# Side-chain swaps in a minibinder against N-acetylglucosamine-induced protein 1

Target, N-acetylglucosamine-induced protein 1 from Sordariomycetes: MGDNPTSAAQTPPADPPFPLTDVDKWVLSQTDEEFKYHDWDDMKKIIGLILFIAENNLSVLKRKPSDLRKYMKWTVEIKAQYGSMTNYLMACLLPKAWGTPPFKPASNIPFEDPSDYRVLLNDWPYGMTPNMAHIVVWSRTPIEIDNEKGDLTPESRRIVSDFVGRFFVERLGPQGSDKVLWFKNWVALQSVRALEHIHVIVRDVEKDILDEWTKELDCHRL

Starting binder: SSIDAEIEKTLDRIQYRYDGILSPEAMEKLRKALYKLFKAPPKEYQELFSDLYDLLMEIVEKARRQ

Predicted starting complex, target first:
Amino acid sequence: MGDNPTSAAQTPPADPPFPLTDVDKWVLSQTDEEFKYHDWDDMKKIIGLILFIAENNLSVLKRKPSDLRKYMKWTVEIKAQYGSMTNYLMACLLPKAWGTPPFKPASNIPFEDPSDYRVLLNDWPYGMTPNMAHIVVWSRTPIEIDNEKGDLTPESRRIVSDFVGRFFVERLGPQGSDKVLWFKNWVALQSVRALEHIHVIVRDVEKDILDEWTKELDCHRL
Amino acid sequence: SSIDAEIEKTLDRIQYRYDGILSPEAMEKLRKALYKLFKAPPKEYQELFSDLYDLLMEIVEKARRQ
């Protein structure tokens, strides 16, 4: 009659239930009251560098601690319910008329045709000071990047800059260019290249303008 | 080594973005700042990103005035 102590001889470390970056671990060690929110200057400087440093876990754009916990729980639930984040986006956020990838855009030029993009408030914004808003613009037209250089092609950069200018900056009047930042996260492995998007961060924009930009346009008056 | 490889990729992207105008001396200053950033704990990232941004903008402005 032998005791079997073999389980005591093995001490494999338990993996965490979610992959956590070092930034995630640091954020989760804080309360929302301890958290230092991103102000505009911080956002401008981070966004100015983000395209160069995108391939490792040096993301400094952080969600506040409570939102990060909710986001992580939510992503697990989304994977369970929809199978992937891509399936969720197509089912819940993107126009049904787009169908499934590969999409057939009305224009091969991103943001040229209004039916090819969708402007939404981000449900999971960064932990920014409350005068800012986080917008995601989804495009069914591919936005060409130079994968070797980790940057938008010059043409793609011009196209996106022109769109941001006419859709966001011009609406905000003479100081509009000082109130708008944008970037594309090329480093996130685009396991779903068909779901192209850009991030737009704005400051000091009135709610009625934010609603105008993000309004669902499927309302039909009889 | 992995850090060194990431730094060199980052420097290549910066030089490409600015059309190759950054001097070897400027690139060395950026390399040192990136090394410091890539070795730092996350609590230091915001300050080090700000320092790197300021350094890069200074370097670019000097290079454009040549």

All structures and binding effects described here were predicted by computer, and none was measured.

## Round 1: Glu6→Asn/Pro42→Tyr/Leu52→Met

The binder's Glu6 lay against the target's like-charged Glu55, Pro42 against target Asp22, Val23 and Trp26, and Leu52 against target Leu49. The swaps were predicted to be damaging, leaving the starting design as the incumbent. Asn6 and Met52 kept their partners, but Tyr42 traded target Asp22 for Lys62. The larger ring may have displaced its neighbors, since binder Phe38 and Tyr45 both left target Leu58.

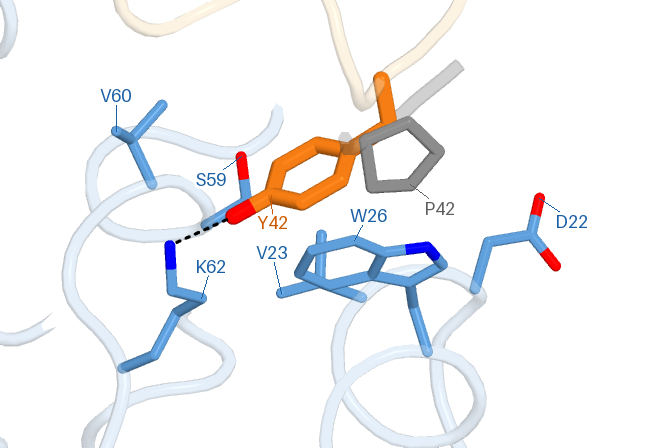
Pro42→Tyr near target Asp22, Val23, Trp26 and Lys62, with the old side chain gray, the new one orange and target residues blue. Dashes in these pictures mark polar contacts in a single prediction; only those that persist from model to model count as bonds in the text.

## Round 2: Thr10→Arg/Phe38→Glu/Phe49→Pro

Binder Thr10 hydrogen-bonded to the backbone of target Phe52, while Phe38 and Phe49 covered a hydrophobic patch around target Ile53. This combination was expected to hurt badly, and no reliable binding arrangement emerged. A charge facing that patch and a proline within helix 3 were both plausible causes.

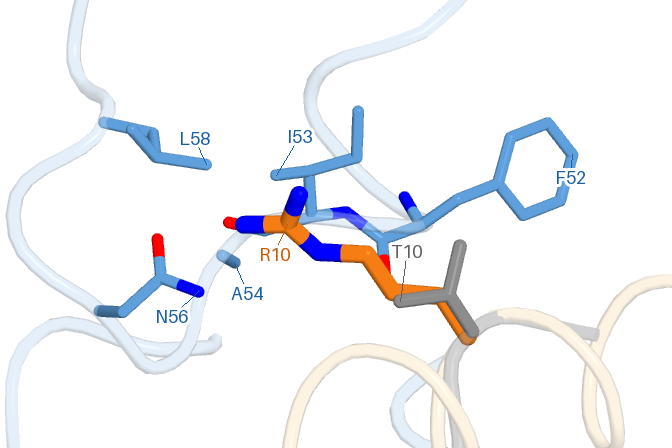
Thr10→Arg overlaid on the incumbent's pose, near target Phe52, Ile53 and Ala54.

## Round 3: Phe49→Val/Ser50→Thr/Asp54→Leu

Binder Phe49 touched target Ile46, Leu49, Ile53 and Val60. Ser50 hydrogen-bonded to target Lys45, with which Asp54 formed a salt bridge. The predicted effect was damaging. Val49 missed target Ile53, Thr50 merely rested against the lysine, and Leu54 found no stable partner. Losing the polar bonds to that lysine probably contributed.

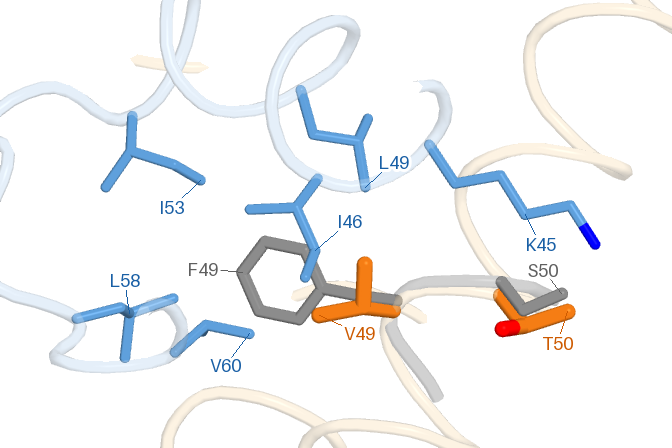
Phe49→Val/Ser50→Thr beside target Lys45, Ile46, Leu49 and Ile53.

## Round 4: Arg13→Gln/Phe38→Tyr/Leu52→Tyr

Binder Arg13 bonded to the target's Phe52 backbone and Glu55 and lay against its Trp186. Phe38 met target Ile53 and Leu58, and Leu52 met target Leu49. Predicted binding was hurt severely. Each newcomer made a backbone hydrogen bond to the target: Gln13 to Lys149, Tyr38 to Ala54 and Tyr52 to Phe52. These apparently could not make up for the arginine's reach and Phe38's hydrophobic packing.

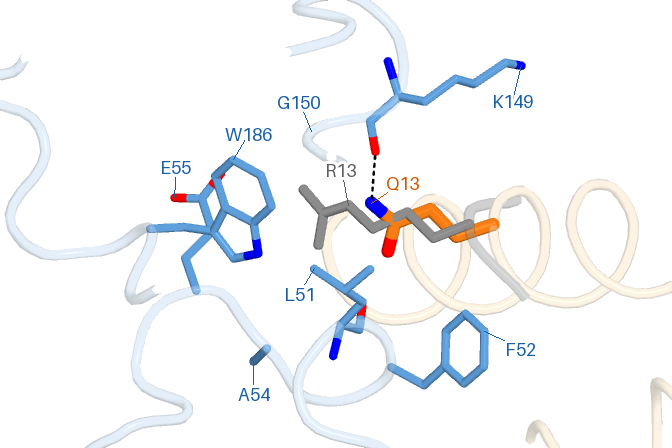
Arg13→Gln among target Phe52, Glu55, Lys149 and Trp186.

## Round 5: Phe38→Leu/Asp54→Gln/Leu56→Trp

In the binder, Phe38 rested on target Ile53 and Leu58, Asp54 paired with target Lys45, and Leu56 only grazed target Leu49 and Phe52. The swaps were predicted to be highly damaging. Trp56 settled onto both residues that the leucine had grazed, but Leu38 left its patch and Gln54 had no lasting contact. The lost packing and salt bridge likely outweighed the gain.

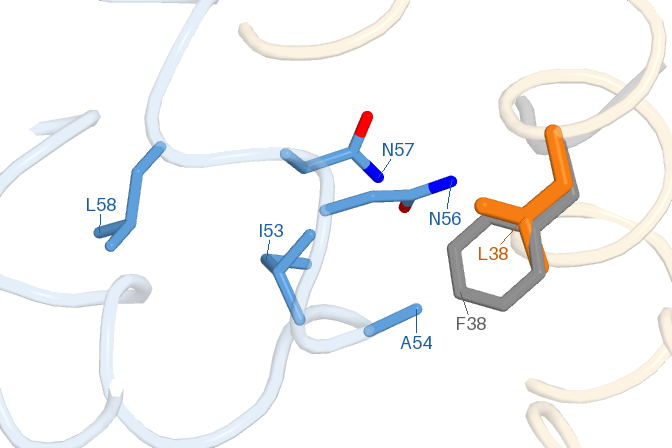
Phe38→Leu near target Ile53, Asn56 and Leu58.

## Round 6: Glu6→Tyr/Pro42→Val/Ser50→Tyr

Binder Glu6 faced target Glu55, Pro42 sat by target Trp26, and Ser50 bonded to target Lys45. These swaps were expected to hurt. Tyr6 added target Asn56, Val42 kept the proline's partners, and Tyr50 spread over target Asp42, Lys45 and Ile46. Its bulk may have been costly, as the serine's hydrogen bond vanished and binder Gln46 stopped packing against target Asp42.

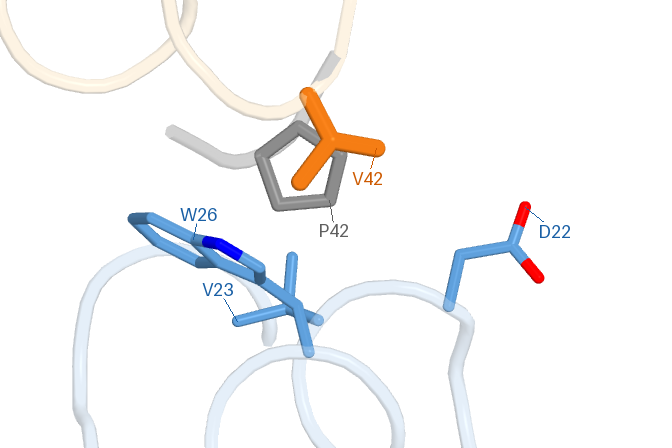
Pro42→Val beside target Asp22, Val23 and Trp26.

## Round 7: Arg17→Glu/Lys43→Leu/Tyr45→Asp

Binder Arg17 lay on target Phe52, near the like charge of target Arg157. Lys43 touched target Trp26, and Tyr45 touched target Val23, Leu58 and Val60. The prediction was severely damaging, with no dependable pose. One possible cause was Asp45, a short acid placed among hydrophobic residues and near the target's own Asp22.

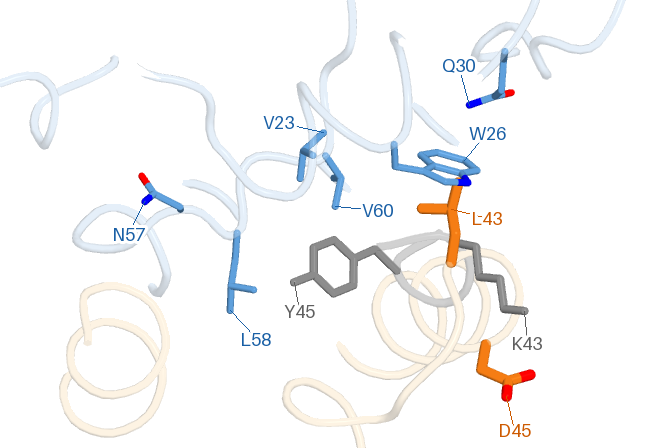
Tyr45→Asp/Lys43→Leu overlaid on the incumbent's pose, near target Val23, Trp26, Leu58 and Val60.

## Round 8: Thr10→Leu/Arg13→Leu/Lys43→Leu

Binder Thr10 and Arg13 both hydrogen-bonded to the target's Phe52 backbone, and Lys43 leaned on target Trp26. Replacing them with leucines was expected to hurt greatly. Leu10 and Leu13 still touched target Phe52, and Leu43 kept the tryptophan contact. Leucine side chains cannot hydrogen-bond, however, so the target's backbone probably went unsatisfied. Binder Phe38 also slipped off target Ile53.

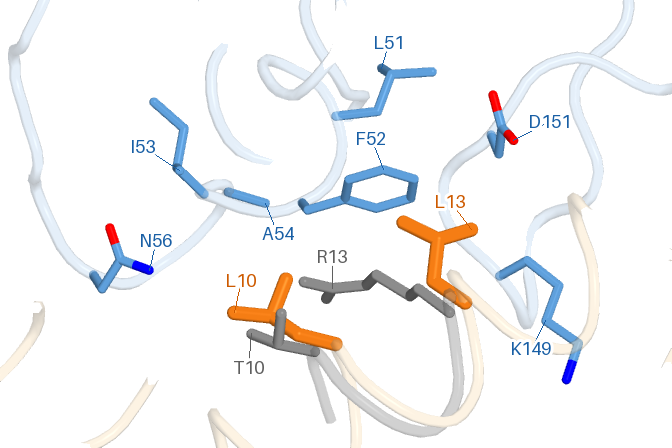
Arg13→Leu/Thr10→Leu around target Leu51, Phe52 and Ile53.

## Round 9: Lys9→Ile/Lys43→Leu/Tyr45→Asn

Binder Lys9 just brushed target Glu55, Lys43 met target Trp26, and Tyr45 covered target Val23, Leu58 and Val60. The set was predicted to be damaging. Leu43 stayed on the tryptophan, but neither Ile9 nor Asn45 held a contact, and binder Pro42 lost target Asp22 and Val23. Asparagine may have been too short to support this end of the interface.

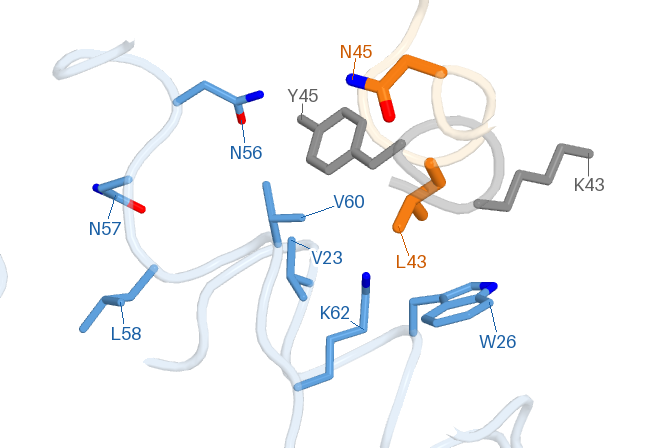
Tyr45→Asn/Lys43→Leu near target Val23, Trp26, Leu58 and Val60.

## Round 10: Glu6→Tyr/Ser50→Trp/Leu52→Met

The binder's Glu6, Ser50 and Leu52 contacted the target's Glu55, Lys45 and Leu49, respectively. A strongly damaging effect was predicted, and the binder could not be placed with confidence. Tyr6 and Met52 had each appeared in milder setbacks, which suggested, without proving, that tryptophan was too large for position 50.

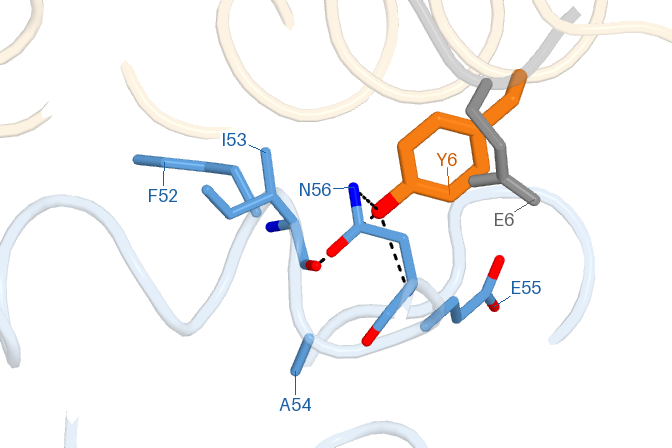
Glu6→Tyr near target Ala54, Glu55 and Asn56.

## Round 11: Thr10→Ile/Pro42→Phe/Lys43→Ile

Binder Thr10 bonded to the target's Phe52 backbone, while Pro42 and Lys43 shared target Trp26. The swaps were predicted to be tolerated, with little change, so the incumbent stayed. Ile10 gave up the hydrogen bond but packed against target Phe52 and Ile53, and Phe42 and Ile43 preserved the old contacts. New packing may have offset binder Phe38's departure from target Ile53 and Leu58.

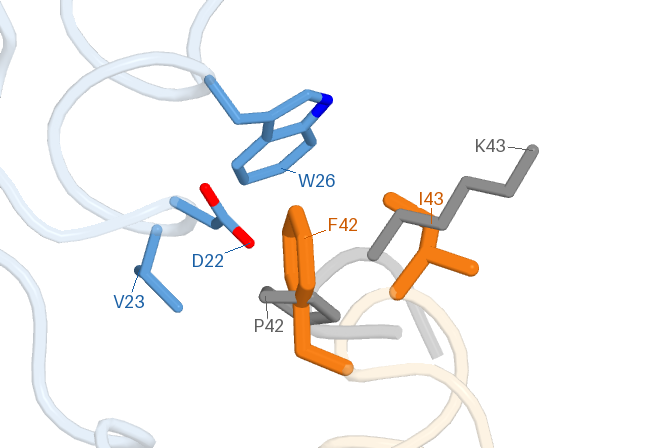
Pro42→Phe/Lys43→Ile beside target Asp22, Val23 and Trp26.

## Round 12: Phe49→Leu/Tyr53→Lys/Asp54→Gln

Binder Phe49 occupied the patch around target Ile46 and Leu49, Tyr53 lay across target Lys45 and Leu49, and Asp54 paired with that lysine. The trio was expected to hurt heavily, and it yielded no trustworthy pose. Placing a positive charge beside target Lys45 while removing the lysine's acidic partner probably created repulsion.

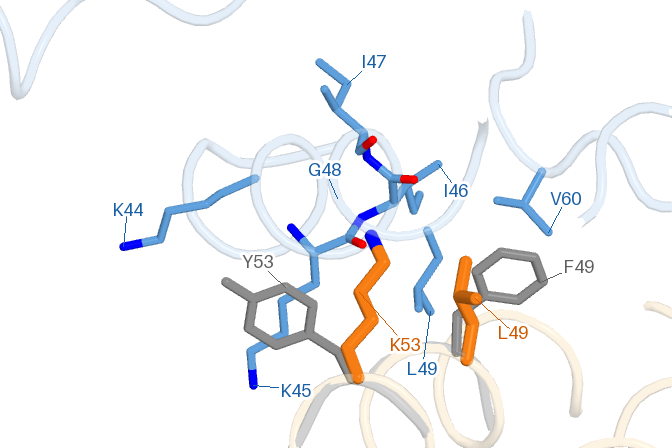
Phe49→Leu/Tyr53→Lys overlaid on the incumbent's pose, near target Lys45, Ile46 and Leu49.

## Round 13: Arg17→Tyr/Lys43→Glu/Tyr45→Arg

Binder Arg17 touched target Phe52 close to target Arg157, Lys43 lay on target Trp26, and Tyr45 met target Val23, Leu58 and Val60. The combination was predicted to be advantageous and became the incumbent. Tyr17 packed against target Leu51 and Phe52, Glu43 kept the tryptophan contact, and Arg45 formed a salt bridge with target Asp22. Removing a repulsion and adding a charge pair may both have helped, even though binder Thr10 lost its hydrogen bond.

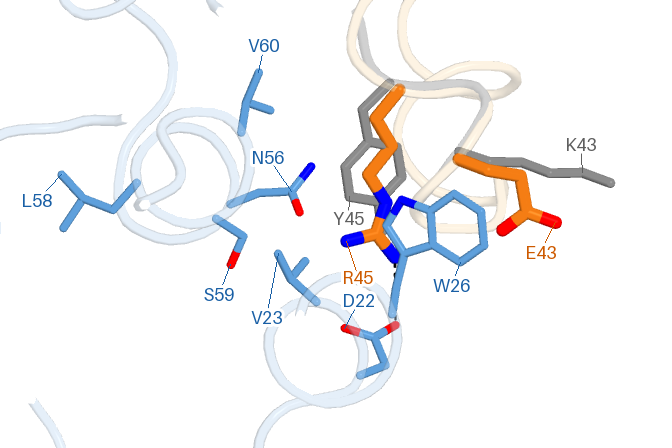
Tyr45→Arg/Lys43→Glu near target Asp22, Val23, Trp26 and Val60.

## Round 14: Glu6→Asn/Gln46→Leu/Phe49→Ala

In the new incumbent, Glu6 skimmed target Ala54, Gln46 hydrogen-bonded to target Asp42 and Lys62, and Phe49 touched target Ile46, Leu49, Ile53 and Val60. These swaps were expected to help, and all were carried forward. Leu46 packed against target Asp42 and Ile46, while Asn6 and Ala49 made only faint contact. Binder Thr10 gained target Ile53, and binder Tyr18 reached target Phe52. Removing the ring may have let the helices settle differently, though no swap was tested alone.

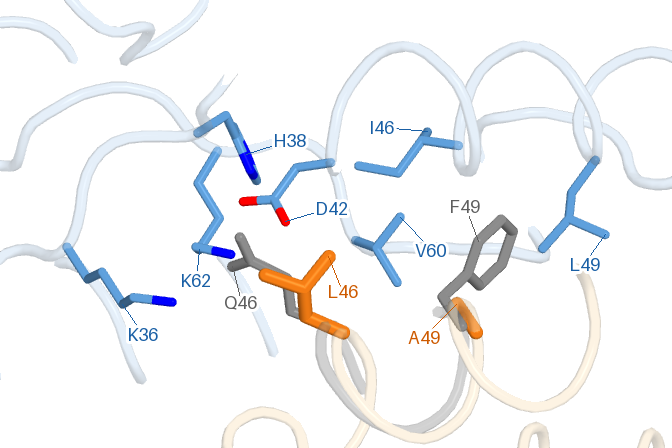
Gln46→Leu/Phe49→Ala among target Asp42, Ile46, Leu49 and Val60.

## Round 15: Asn6→Tyr/Leu37→Tyr/Leu46→Tyr

Binder Asn6 lightly touched target Asn57, Leu37 grazed target Ile53 and Leu58, and Leu46 sat on target Asp42 and Ile46. The tyrosines were predicted to be very damaging. Tyr6 met target Glu55, Tyr37 hydrogen-bonded to target Asn57, and Tyr46 bonded to target Asp42 while keeping the leucine's packing. These contacts did not explain the decline.

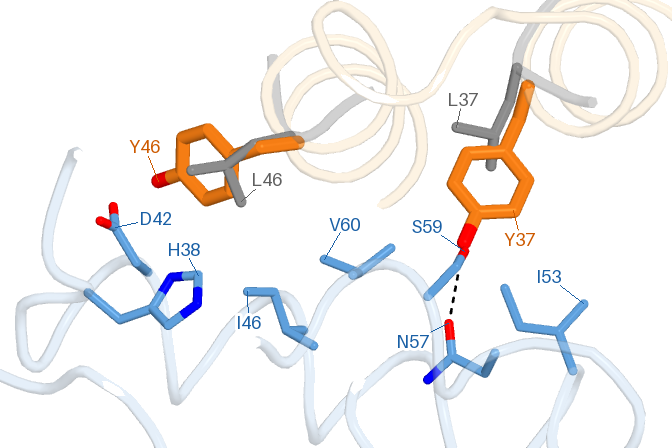
Leu46→Tyr/Leu37→Tyr near target Asp42, Ile46, Ile53 and Asn57.

## Round 16: Arg13→Tyr/Ile14→Val/Pro42→Trp

Binder Arg13 now bonded to the backbones of target Phe52 and Lys149 and lay against target Trp186. Ile14 touched target Phe52, and Pro42 touched target Asp22, Val23 and Trp26. The changes were expected to hurt. Val14 kept its contact, but Tyr13 exchanged the backbone bonds for one to target Asp151. Trp42 left target Asp22, and binder Arg45 lost its salt bridge there. Either polar loss could have contributed.

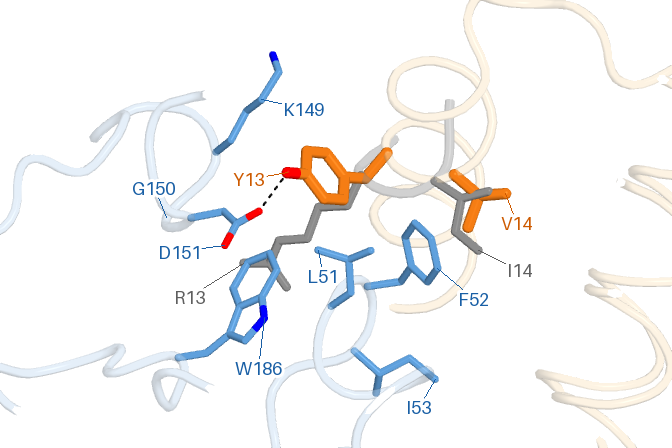
Arg13→Tyr/Ile14→Val around target Phe52, Lys149, Asp151 and Trp186.

## Round 17: Leu34→Phe/Leu46→Tyr/Leu52→Ala

Binder Leu34 only brushed target Ile53, Leu46 met target Asp42 and Ile46, and Leu52 met target Leu49. The predicted effect was sharply damaging. Phe34 and Ala52 both touched target Leu49, and Tyr46 spread farther, hydrogen-bonding to target His38. The contacts again offered no clear reason, although Tyr46 was common to this round and round 15.

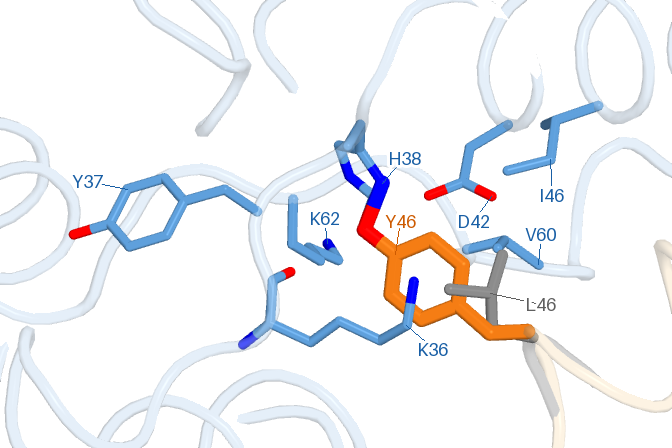
Leu46→Tyr among target Lys36, His38, Asp42, Ile46 and Val60.

## The final design

The best design came from round 14 and carried Glu6→Asn/Arg17→Tyr/Lys43→Glu/Tyr45→Arg/Gln46→Leu/Phe49→Ala. It was predicted to bind far better than the start, with a confidently modelled interface.

Final binder: SSIDANIEKTLDRIQYYYDGILSPEAMEKLRKALYKLFKAPPEERLELASDLYDLLMEIVEKARRQ

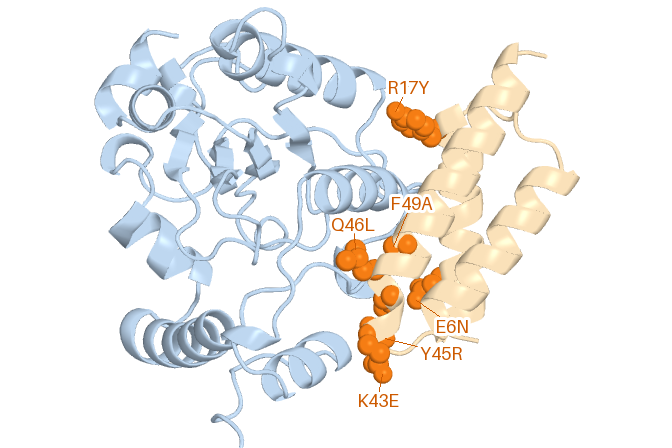
The final complex, with the target pale blue, the binder pale orange and the side chains that differ from the start as orange spheres.

## What this target wants from a binder

Because swaps always came in groups, preferences at single positions remained inferences. Around target Phe52, the predictions favored close packing by binder Thr10, Ile14, Tyr17, Tyr18 and Leu56, with Arg13 supplying backbone hydrogen bonds. Every set that replaced Arg13 fared worse, as did every set that replaced binder Phe38, the aromatic partner of target Ile53.

On helix 3, the predictions favored complementary charges: a long, basic Arg45 for target Asp22, and an acidic Asp54 with a small, polar Ser50 for target Lys45. Binder Leu46 suited target Ile46, and binder Leu52 and Tyr53 covered target Leu49. Position 49 could shrink to alanine alongside Leu46, while position 43 reached target Trp26 with either charged or hydrophobic side chains.

The changes to avoid, judging by the predictions, were short polar residues at binder position 45, tyrosine at 46, proline at 49, bulky rings at 50, lysine at 53 and loss of the acid at 54. At position 42, tyrosine and tryptophan both lost contact with target Asp22, so proline remained the safer choice.